Target, the small subunit of 3-phenylpropionate/cinnamic acid dioxygenase from Pseudomonadota: MTDVTVETLLEEKRIERVLVRYALALDEHDWAGLDEVFVPEATAWYQGIGDFSSRDAIRDMISGVLQTCGRTQHLLGNFRIAVDGNKATAKCYLQAIHVGLGALAAQTMTVWGEYSDRLERRPEGWRIVHRELAMFQTAGDIGLGATGAD

Starting design, a 79-residue minibinder: SNAFFEAFGLYYKAKNLVEKAKKAGKMSDKDLDKILDDAQDLLDDYLDALGNPKEAKKQFKILKKGAEKIIKFLEKLLQ

Backbone model:
């Protein structure tokens, strides 16, 4: 059985808080809060959506998609975090319910997936430099028959 | 796959190709902006149809066909 040090727990918790900040920013539509998550030059791949080559591009996509939804809840879990000096990797599972907007509010669509992140320690704290979302499954439809479940 | 996310994926692929074409100088910014506007209209028509299953399916097919034509054109332009 391997002992875990206080220093190790603190660094892993700091990184976890960056990942949780992302999820809360999405659910709260706090787009500016993504400045606390990503470096300006961050890159990302979101399976089923595309590749993005800056924080501004990532923010544009996230806000574009989520402004077409009602309430969302992005739950993260099963964190696997490895720190090596000023660099780190993190993986976590995602479960995200999306409620339909307005007249569609009785309907939901849920995503299950995994985030895989590379992070760097910057003067302002830990930040994501590259992010990937693998979408394992979706269920439900917030567009009443425009589902991709085909 | 999920049609809702695929609709956004097609739009952002077209948008990324427009930006690459602007940097490459292969076509005027004005003409490329028109192409991006057309892609945005396709996405907007699909999103406006959400809530009507029959219309949403129709608009998704139109979006997919139209966005794929835009993407193919831009990919050829950038070759």
């Amino acid at each position: 059985m391997t002992d875990v040090t206080v220093e190790t727990l603190l660094e892993e918790k700091r990184i976890e808080r960056v990942l949780v900040r992302y999820a809360l920013a999405l659910d709260e539509h706090d787009w500016a809060g993504l400045d606390e998550v990503f470096v300006p030059e961050a890159t990302a791949w979101y399976q089923g959506i595309g590749d993005f080559s800056s924080r501004d591009a990532i923010r544009d996509m996230i806000s574009g998609v989520l402004q077409t939804c009602g309430r969302t809840q992005h739950l993260l879990g099963n964190f696997r975090i490895a720190v090596d000096g000023n660099k780190a990797t993190a993986k976590c599972y995602l479960q995200a319910i999306h409620v339909g907007l307005g007249a569609l509010a009785a309907q939901t669509m849920t995503v299950w997936g995994e985030y895989s992140d590379r992070l760097e320690r910057r003067p302002e704290g830990w930040r994501i430099v590259h992010r990937e979302l693998a979408m394992f499954q979706t269920a439900g439809d917030i567009g009443l028959g425009a589902t991709g479940a085909d | 796959s999920n049609a809702f996310f695929e609709a956004f994926g097609l739009y952002y692929k077209a948008k990324n190709l427009v930006e690459k074409a602007k940097k490459a100088g292969k076509m005027s910014d004005k003409d490329l902006d028109k192409i991006l506007d057309d892609a945005q209209d396709l996405l907007d028509d699909y999103l406006d149809a959400l809530g009507n299953p029959k219309e949403a399916k129709k608009q998704f097919k139109i979006l997919k066909k139209g966005a794929e034509k835009i993407i193919k054109f831009l990919e050829k332009l950038l070759q």

The site on the target combines a helical stretch (D60, M61, G64, V65, T68), largely hydrophobic strand residues (I49, F52, M109, V111, M135) and loops around L104 and I142 to A146. The binder initially meets it mainly through F4, F5, F8 and Y12 of helix 1. All structures and binding outcomes here come from computation, and none from measurement.

The first design carries N16Y, replacing a helix 1 asparagine that hydrogen-bonds to the backbone of target D51. Our calculations indicate that the swap is about neutral toward complex formation. The tyrosine finds no lasting contact, so the lost bond appears dispensable. The starting sequence remains the working design, the best so far and the base for further swaps.

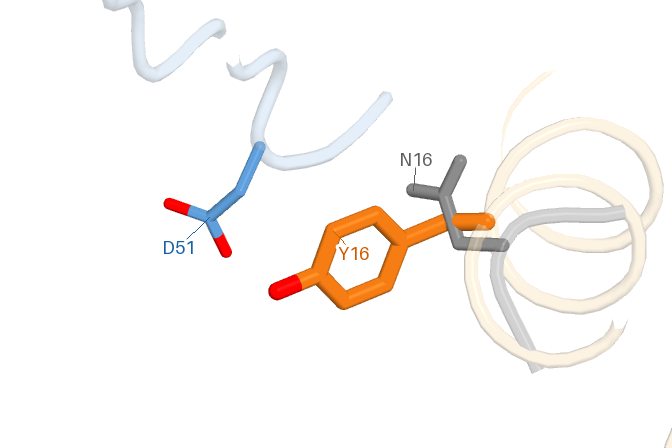
N16Y beside target D51, with the old side chain gray, the new one orange and target residues blue. Throughout, dashed lines are the polar contacts of just the one model drawn; the text follows the consensus of the predictions, so the two can differ.

N2V+F8L changes an N-terminal asparagine that grazes target M109, T138 and G140, and a phenylalanine resting on target G64, V65 and T68. Against the working design, this variant loses heavily on predicted affinity. L8 contacts target I49 and V65, the binder shifts, and its Y12 loses a hydrogen bond to the target D60 backbone. Losing contact with target T68 may unseat helix 1, although neither swap is tested alone.

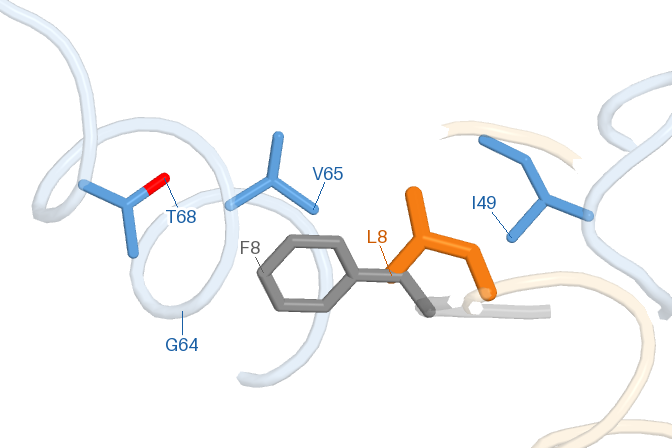
F8L with target I49, G64, V65 and T68.

K57L replaces a helix 3 lysine that has no steady partner on the target. With this swap, the binder is expected to bind about as strongly as before. L57 reaches target L144 while binder F5 loses target V65, changes that may be minor or may offset each other. The swap is not kept.

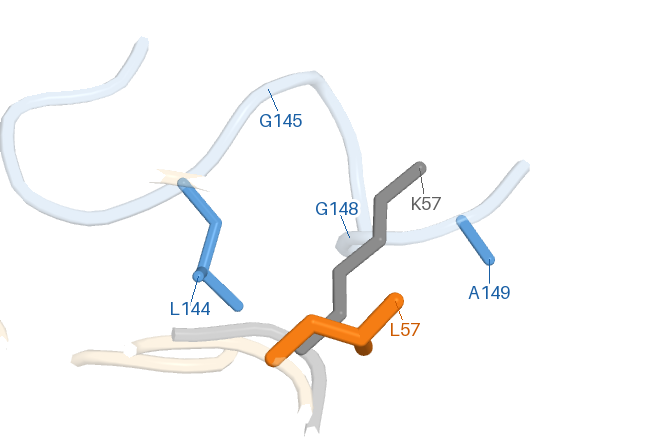
K57L with target L144, G145, G148 and A149.

F8H exchanges the ring lying against target G64, V65 and T68. The variant shows better predicted binding and becomes the working design. H8 retains the packing against target V65 and T68 and adds a hydrogen bond to the latter. Histidine probably suits this spot because threonine offers both a methyl group to cover and a hydroxyl to pair with.

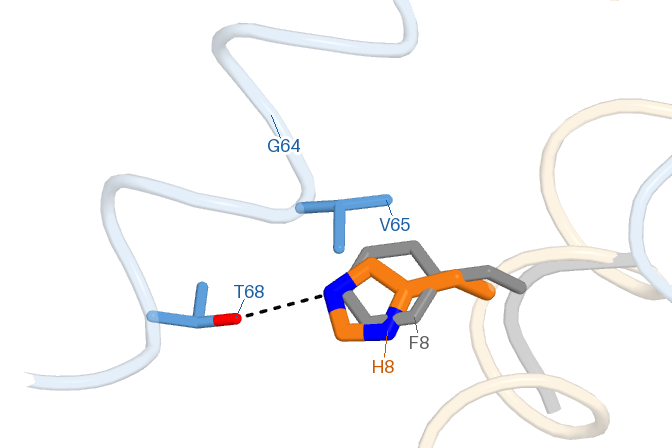
F8H with target G64, V65 and T68.

In F5V+G51L, the old phenylalanine sits among target I49, V65, M109, V111 and M135, and the loop glycine skims target L104. Our calculations indicate that the pair has little effect on complex formation, and it is set aside. V5 keeps only target M109 and M135, while L51 meets target A103 and L104. New loop packing may compensate for the smaller side chain at position 5.

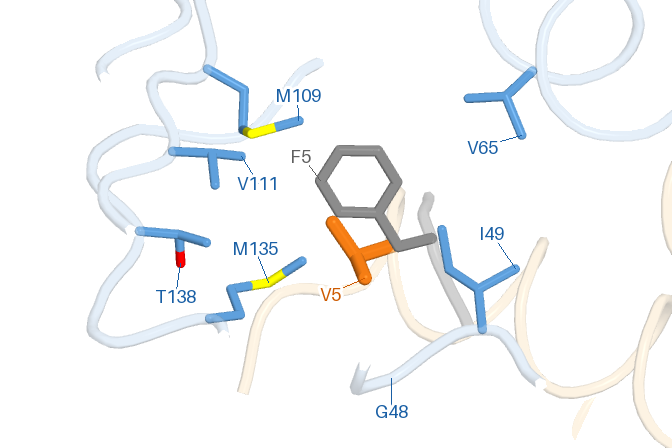
F5V with target I49, V65, M109, V111 and M135.

K20E+L50R+K57R+I62K alters a loop leucine that touches target G143, the helix 3 lysine, now brushing target G145 and A146, and two residues, K20 and I62, without stable target contacts. Against the working design, the variant wins on computed affinity, and all four swaps are carried forward. R50 hydrogen-bonds to the backbones of target T68 and I142 and lies against target L104 and G143, while R57 meets target L144. Arginine can pack with its long stem and donate hydrogen bonds from its tip. E20 and K62 stay out of contact, making the arginines the likelier contributors, though neither is isolated.

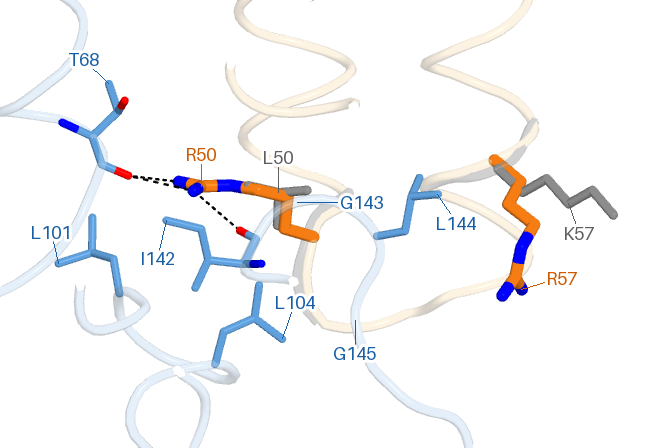
L50R and K57R with target T68, L104, I142, G143 and L144.

H8W+R57L replaces the histidine bonded to target T68 and the arginine against target L144. So edited, the binder is predicted to bind about as strongly, and the working design stands. W8 also hydrogen-bonds to target T68 and covers target G64 and V65, whereas L57 hardly reaches target L144. Position 8 appears to accept a larger ring that retains a hydrogen-bonding group.

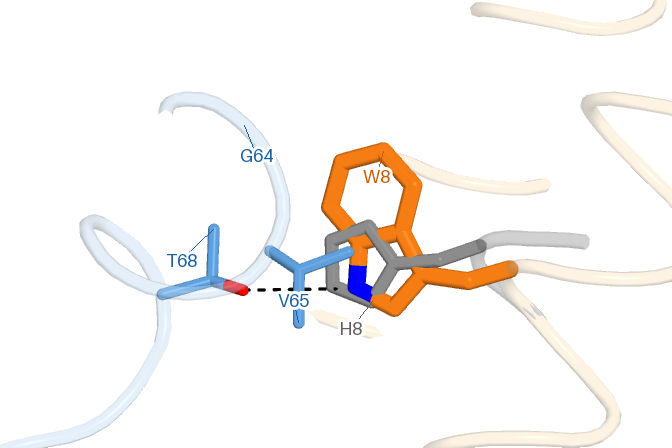
H8W with target G64, V65 and T68.

R50Q removes the arginine that bridges the backbones of target T68 and I142. The variant shows essentially unchanged binding in the model and is not adopted. Q50 makes neither bond but packs against target L104 and L144, and binder F4 also picks up target L144. The arginine's hydrogen bonds therefore seem replaceable by other contacts.

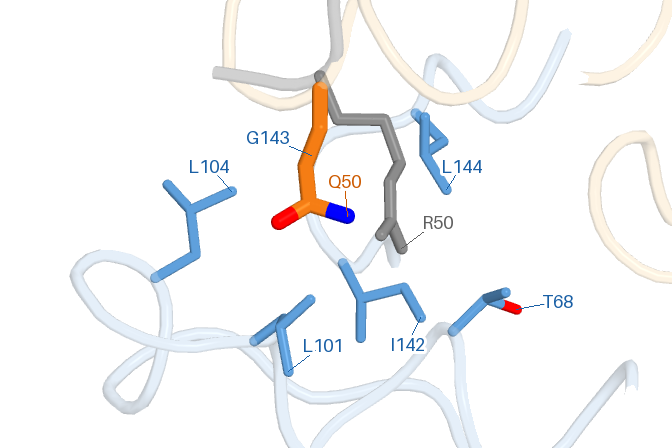
R50Q with target T68, L104, I142, G143 and L144.

F5M+Y46W changes the phenylalanine on the target's hydrophobic strands and a helix 2 tyrosine that touches target G143 and hydrogen-bonds to its backbone. Our calculations indicate that the pair is roughly neutral toward complex formation, so neither swap is kept. W46 reproduces the tyrosine's contacts, and M5 retains target I49, M109 and M135. Both plausibly preserve enough of the original chemistry.

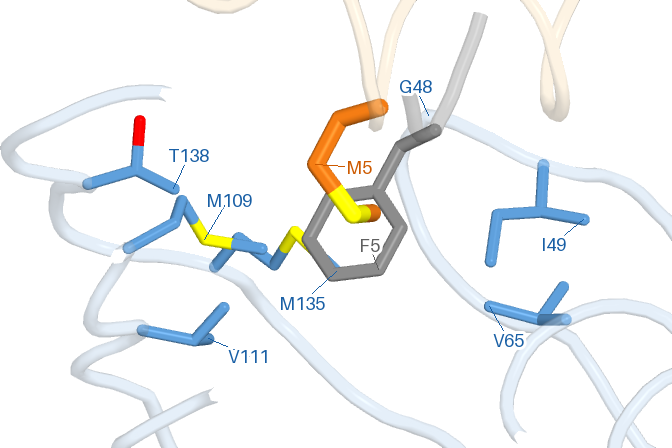
F5M with target I49, V65, M109, V111 and M135.

G9D+L47I replaces a helix 1 glycine lying close to target I49 and a helix 2 leucine resting on target T68. Against the working design, the variant loses by a wide margin on predicted affinity. Neither new residue holds a target contact, and the binder moves, separating its F5 from target I49 and its Y12 from target F52. A charge beside a hydrophobic surface, the altered branching at position 47, or both could be responsible.

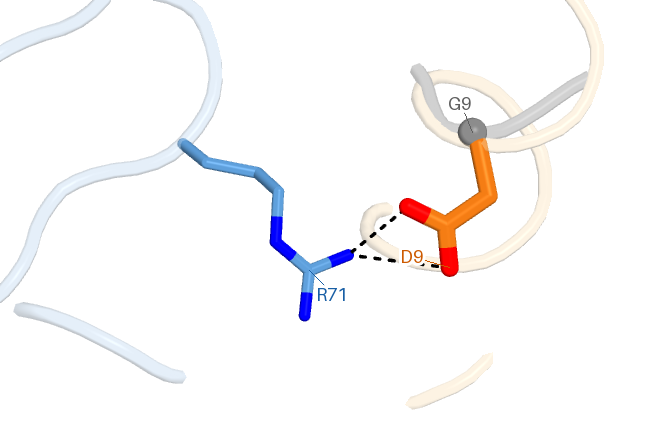
G9D with target R71, the old binder superimposed on the new pose.

In S1Q+F5L+E6Y+Y12M, the old S1 has no steady contact, E6 grazes target G48, and F5 covers the hydrophobic strands. Y12 lies against target F52, D60 and M61 and bonds to the D60 backbone. With these swaps, the binder is expected to bind less strongly. M12 keeps the packing but lacks the hydrogen bond, L5 misses target V65 and V111, and Q1 and Y6 only brush target G48. The losses at positions 5 and 12 are plausible causes but cannot be separated.

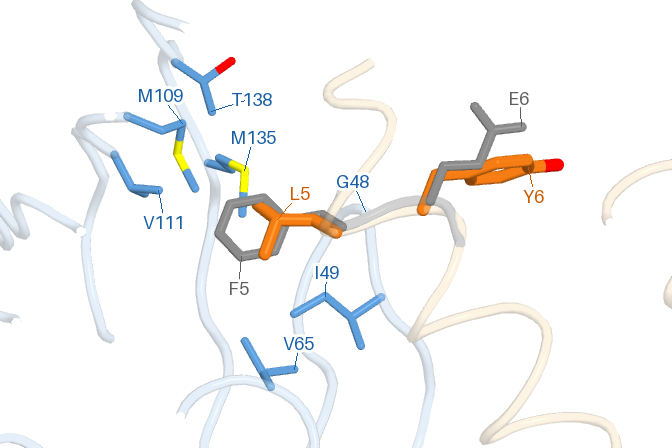
F5L and E6Y with target G48, I49, V65, M109, V111 and M135.

A3V+E19K changes two helix 1 residues, an alanine against target L144 and a glutamate with no stable contact. The variant shows better computed binding and becomes the working design. V3 only skims target L144, and K19 target D60, but the backbones of binder G51 and target L144 gain a hydrogen bond. That bond, or a positive charge near the aspartate, may help; the direct contacts do not explain the gain.

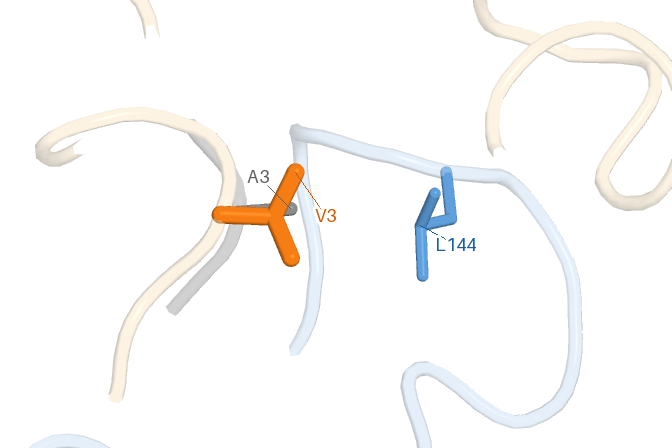
A3V with target L144.

N2G+A56G removes the asparagine side chain, now hydrogen-bonded to target T138, and a helix 3 methyl group against target L144. Our calculations indicate that the pair strongly disfavors complex formation. Both glycines make only marginal contact, and the bonds from binder R50 to target I142 and from binder G51 to target L144 disappear. Glycine's flexibility may compound the lost contacts, particularly within a helix.

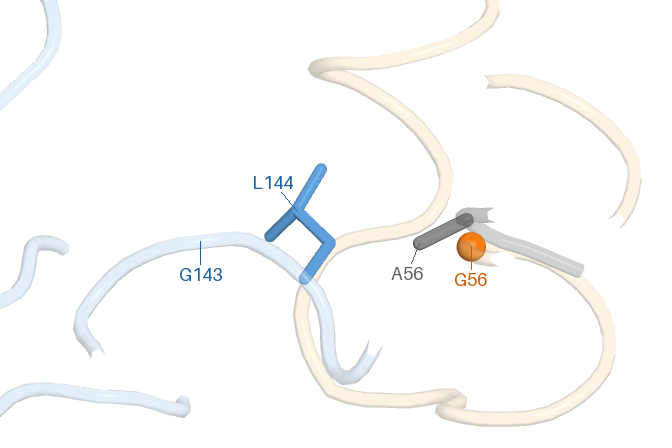
A56G with target G143 and L144.

N2F alone replaces the asparagine bonded to target T138. Against the working design, the variant loses on modelled affinity. F2 packs against target M135 and T138, and the backbone of binder S1 now bonds to that threonine. These contacts apparently do not make up for the small polar side chain.

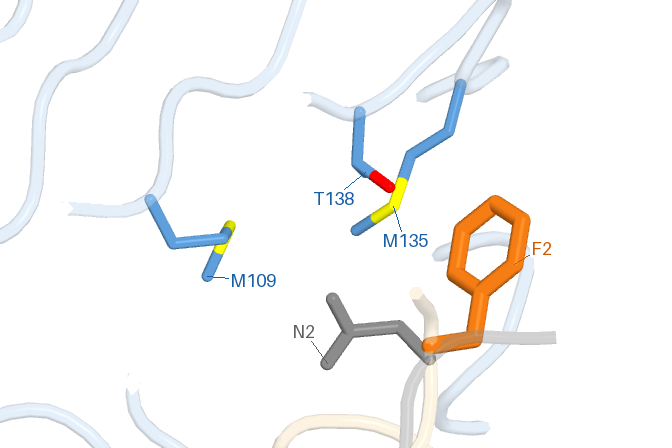
N2F with target M109, M135 and T138.

F5L+H8S+K19Y+R50I changes the phenylalanine on the strands, the histidine on target V65 and T68, the lysine near target D60 and the arginine bridging target T68 and I142. Edited this way, the binder is predicted to bind far less strongly. L5 keeps only target M109 and M135, S8 and Y19 scarcely reach the target, and I50 touches target L104 and G143 without hydrogen bonds. Thinning several contacts at once probably accounts for the drop.

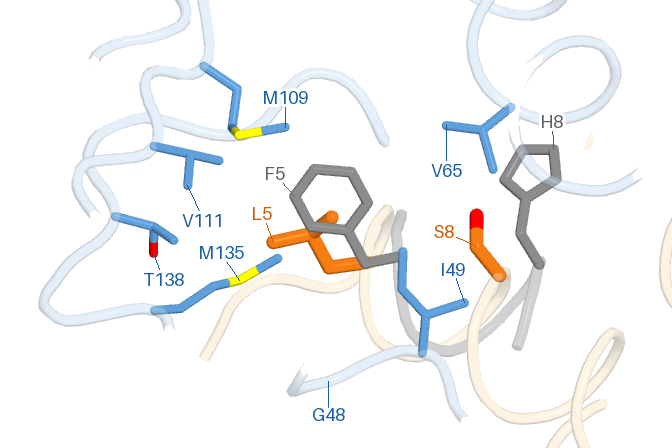
F5L and H8S with target I49, V65, M109, V111 and M135.

R50N+R57M replaces both arginines, one lying along target L104 and G143 and the other against target L144. The variant shows poorer predicted binding. M57 keeps target L144 and adds target A149, but N50 merely grazes target A103 and L104, and binder G51 loses its backbone bond. Since glutamine is tolerated at position 50, asparagine may be too short, though an effect of M57 cannot be excluded.

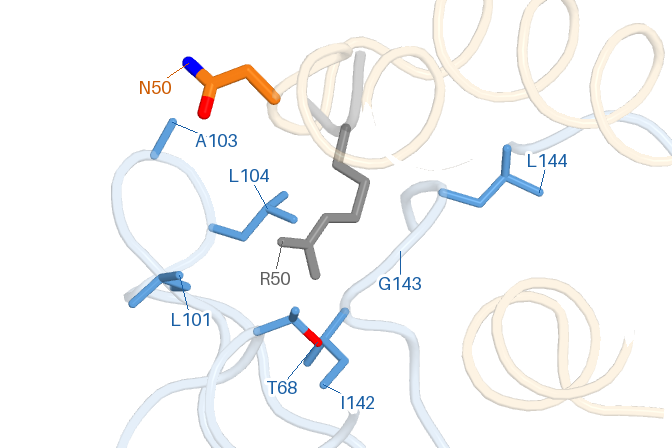
R50N with target T68, A103, L104, I142 and G143.

The best design overall carries A3V+F8H+E19K+K20E+L50R+K57R+I62K. It is predicted to bind far better than the start, and its interface is modelled with confidence.

Final sequence: SNVFFEAHGLYYKAKNLVKEAKKAGKMSDKDLDKILDDAQDLLDDYLDARGNPKEARKQFKKLKKGAEKIIKFLEKLLQ

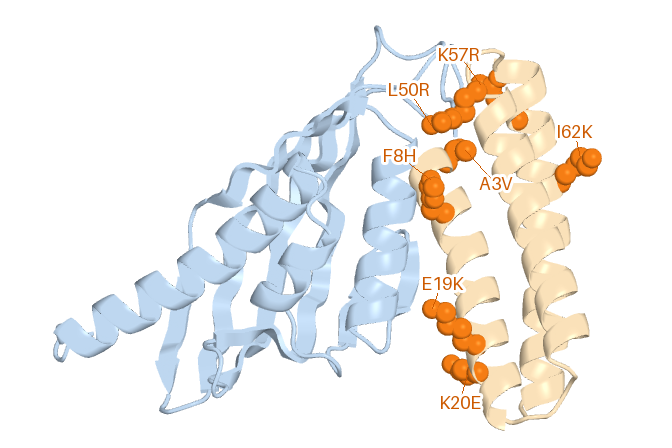
The final complex, with the target pale blue, the binder pale orange and side chains that differ from the start as orange spheres.

The predictions favor a binder whose helix 1 lays rings across the target's helix and strands: F4 on target V65, T68 and I142, F5 on the hydrophobic patch, and Y12 on target F52, D60 and M61, with binder K15 forming a salt bridge to that aspartate. Position 8 does best with a ring that also hydrogen-bonds to target T68, such as histidine or tryptophan. Position 5 has some latitude among hydrophobic residues, since valine and methionine appear in neutral pairs, although leucine occurs only in weaker combinations.

They also favor a second grip on the target loops at L104 and I142 to A146, supplied by binder Y46, R50, G51, P53, A56 and R57. A long polar side chain, arginine or glutamine, suits position 50, and at the N terminus asparagine at position 2 suits target T138. Phenylalanine at position 2 is disfavored. On the less direct evidence of combined swaps, so are glycine at 2 and 56, leucine or serine at 8, aspartate at 9 with isoleucine at 47, methionine at 12, and asparagine or isoleucine at 50.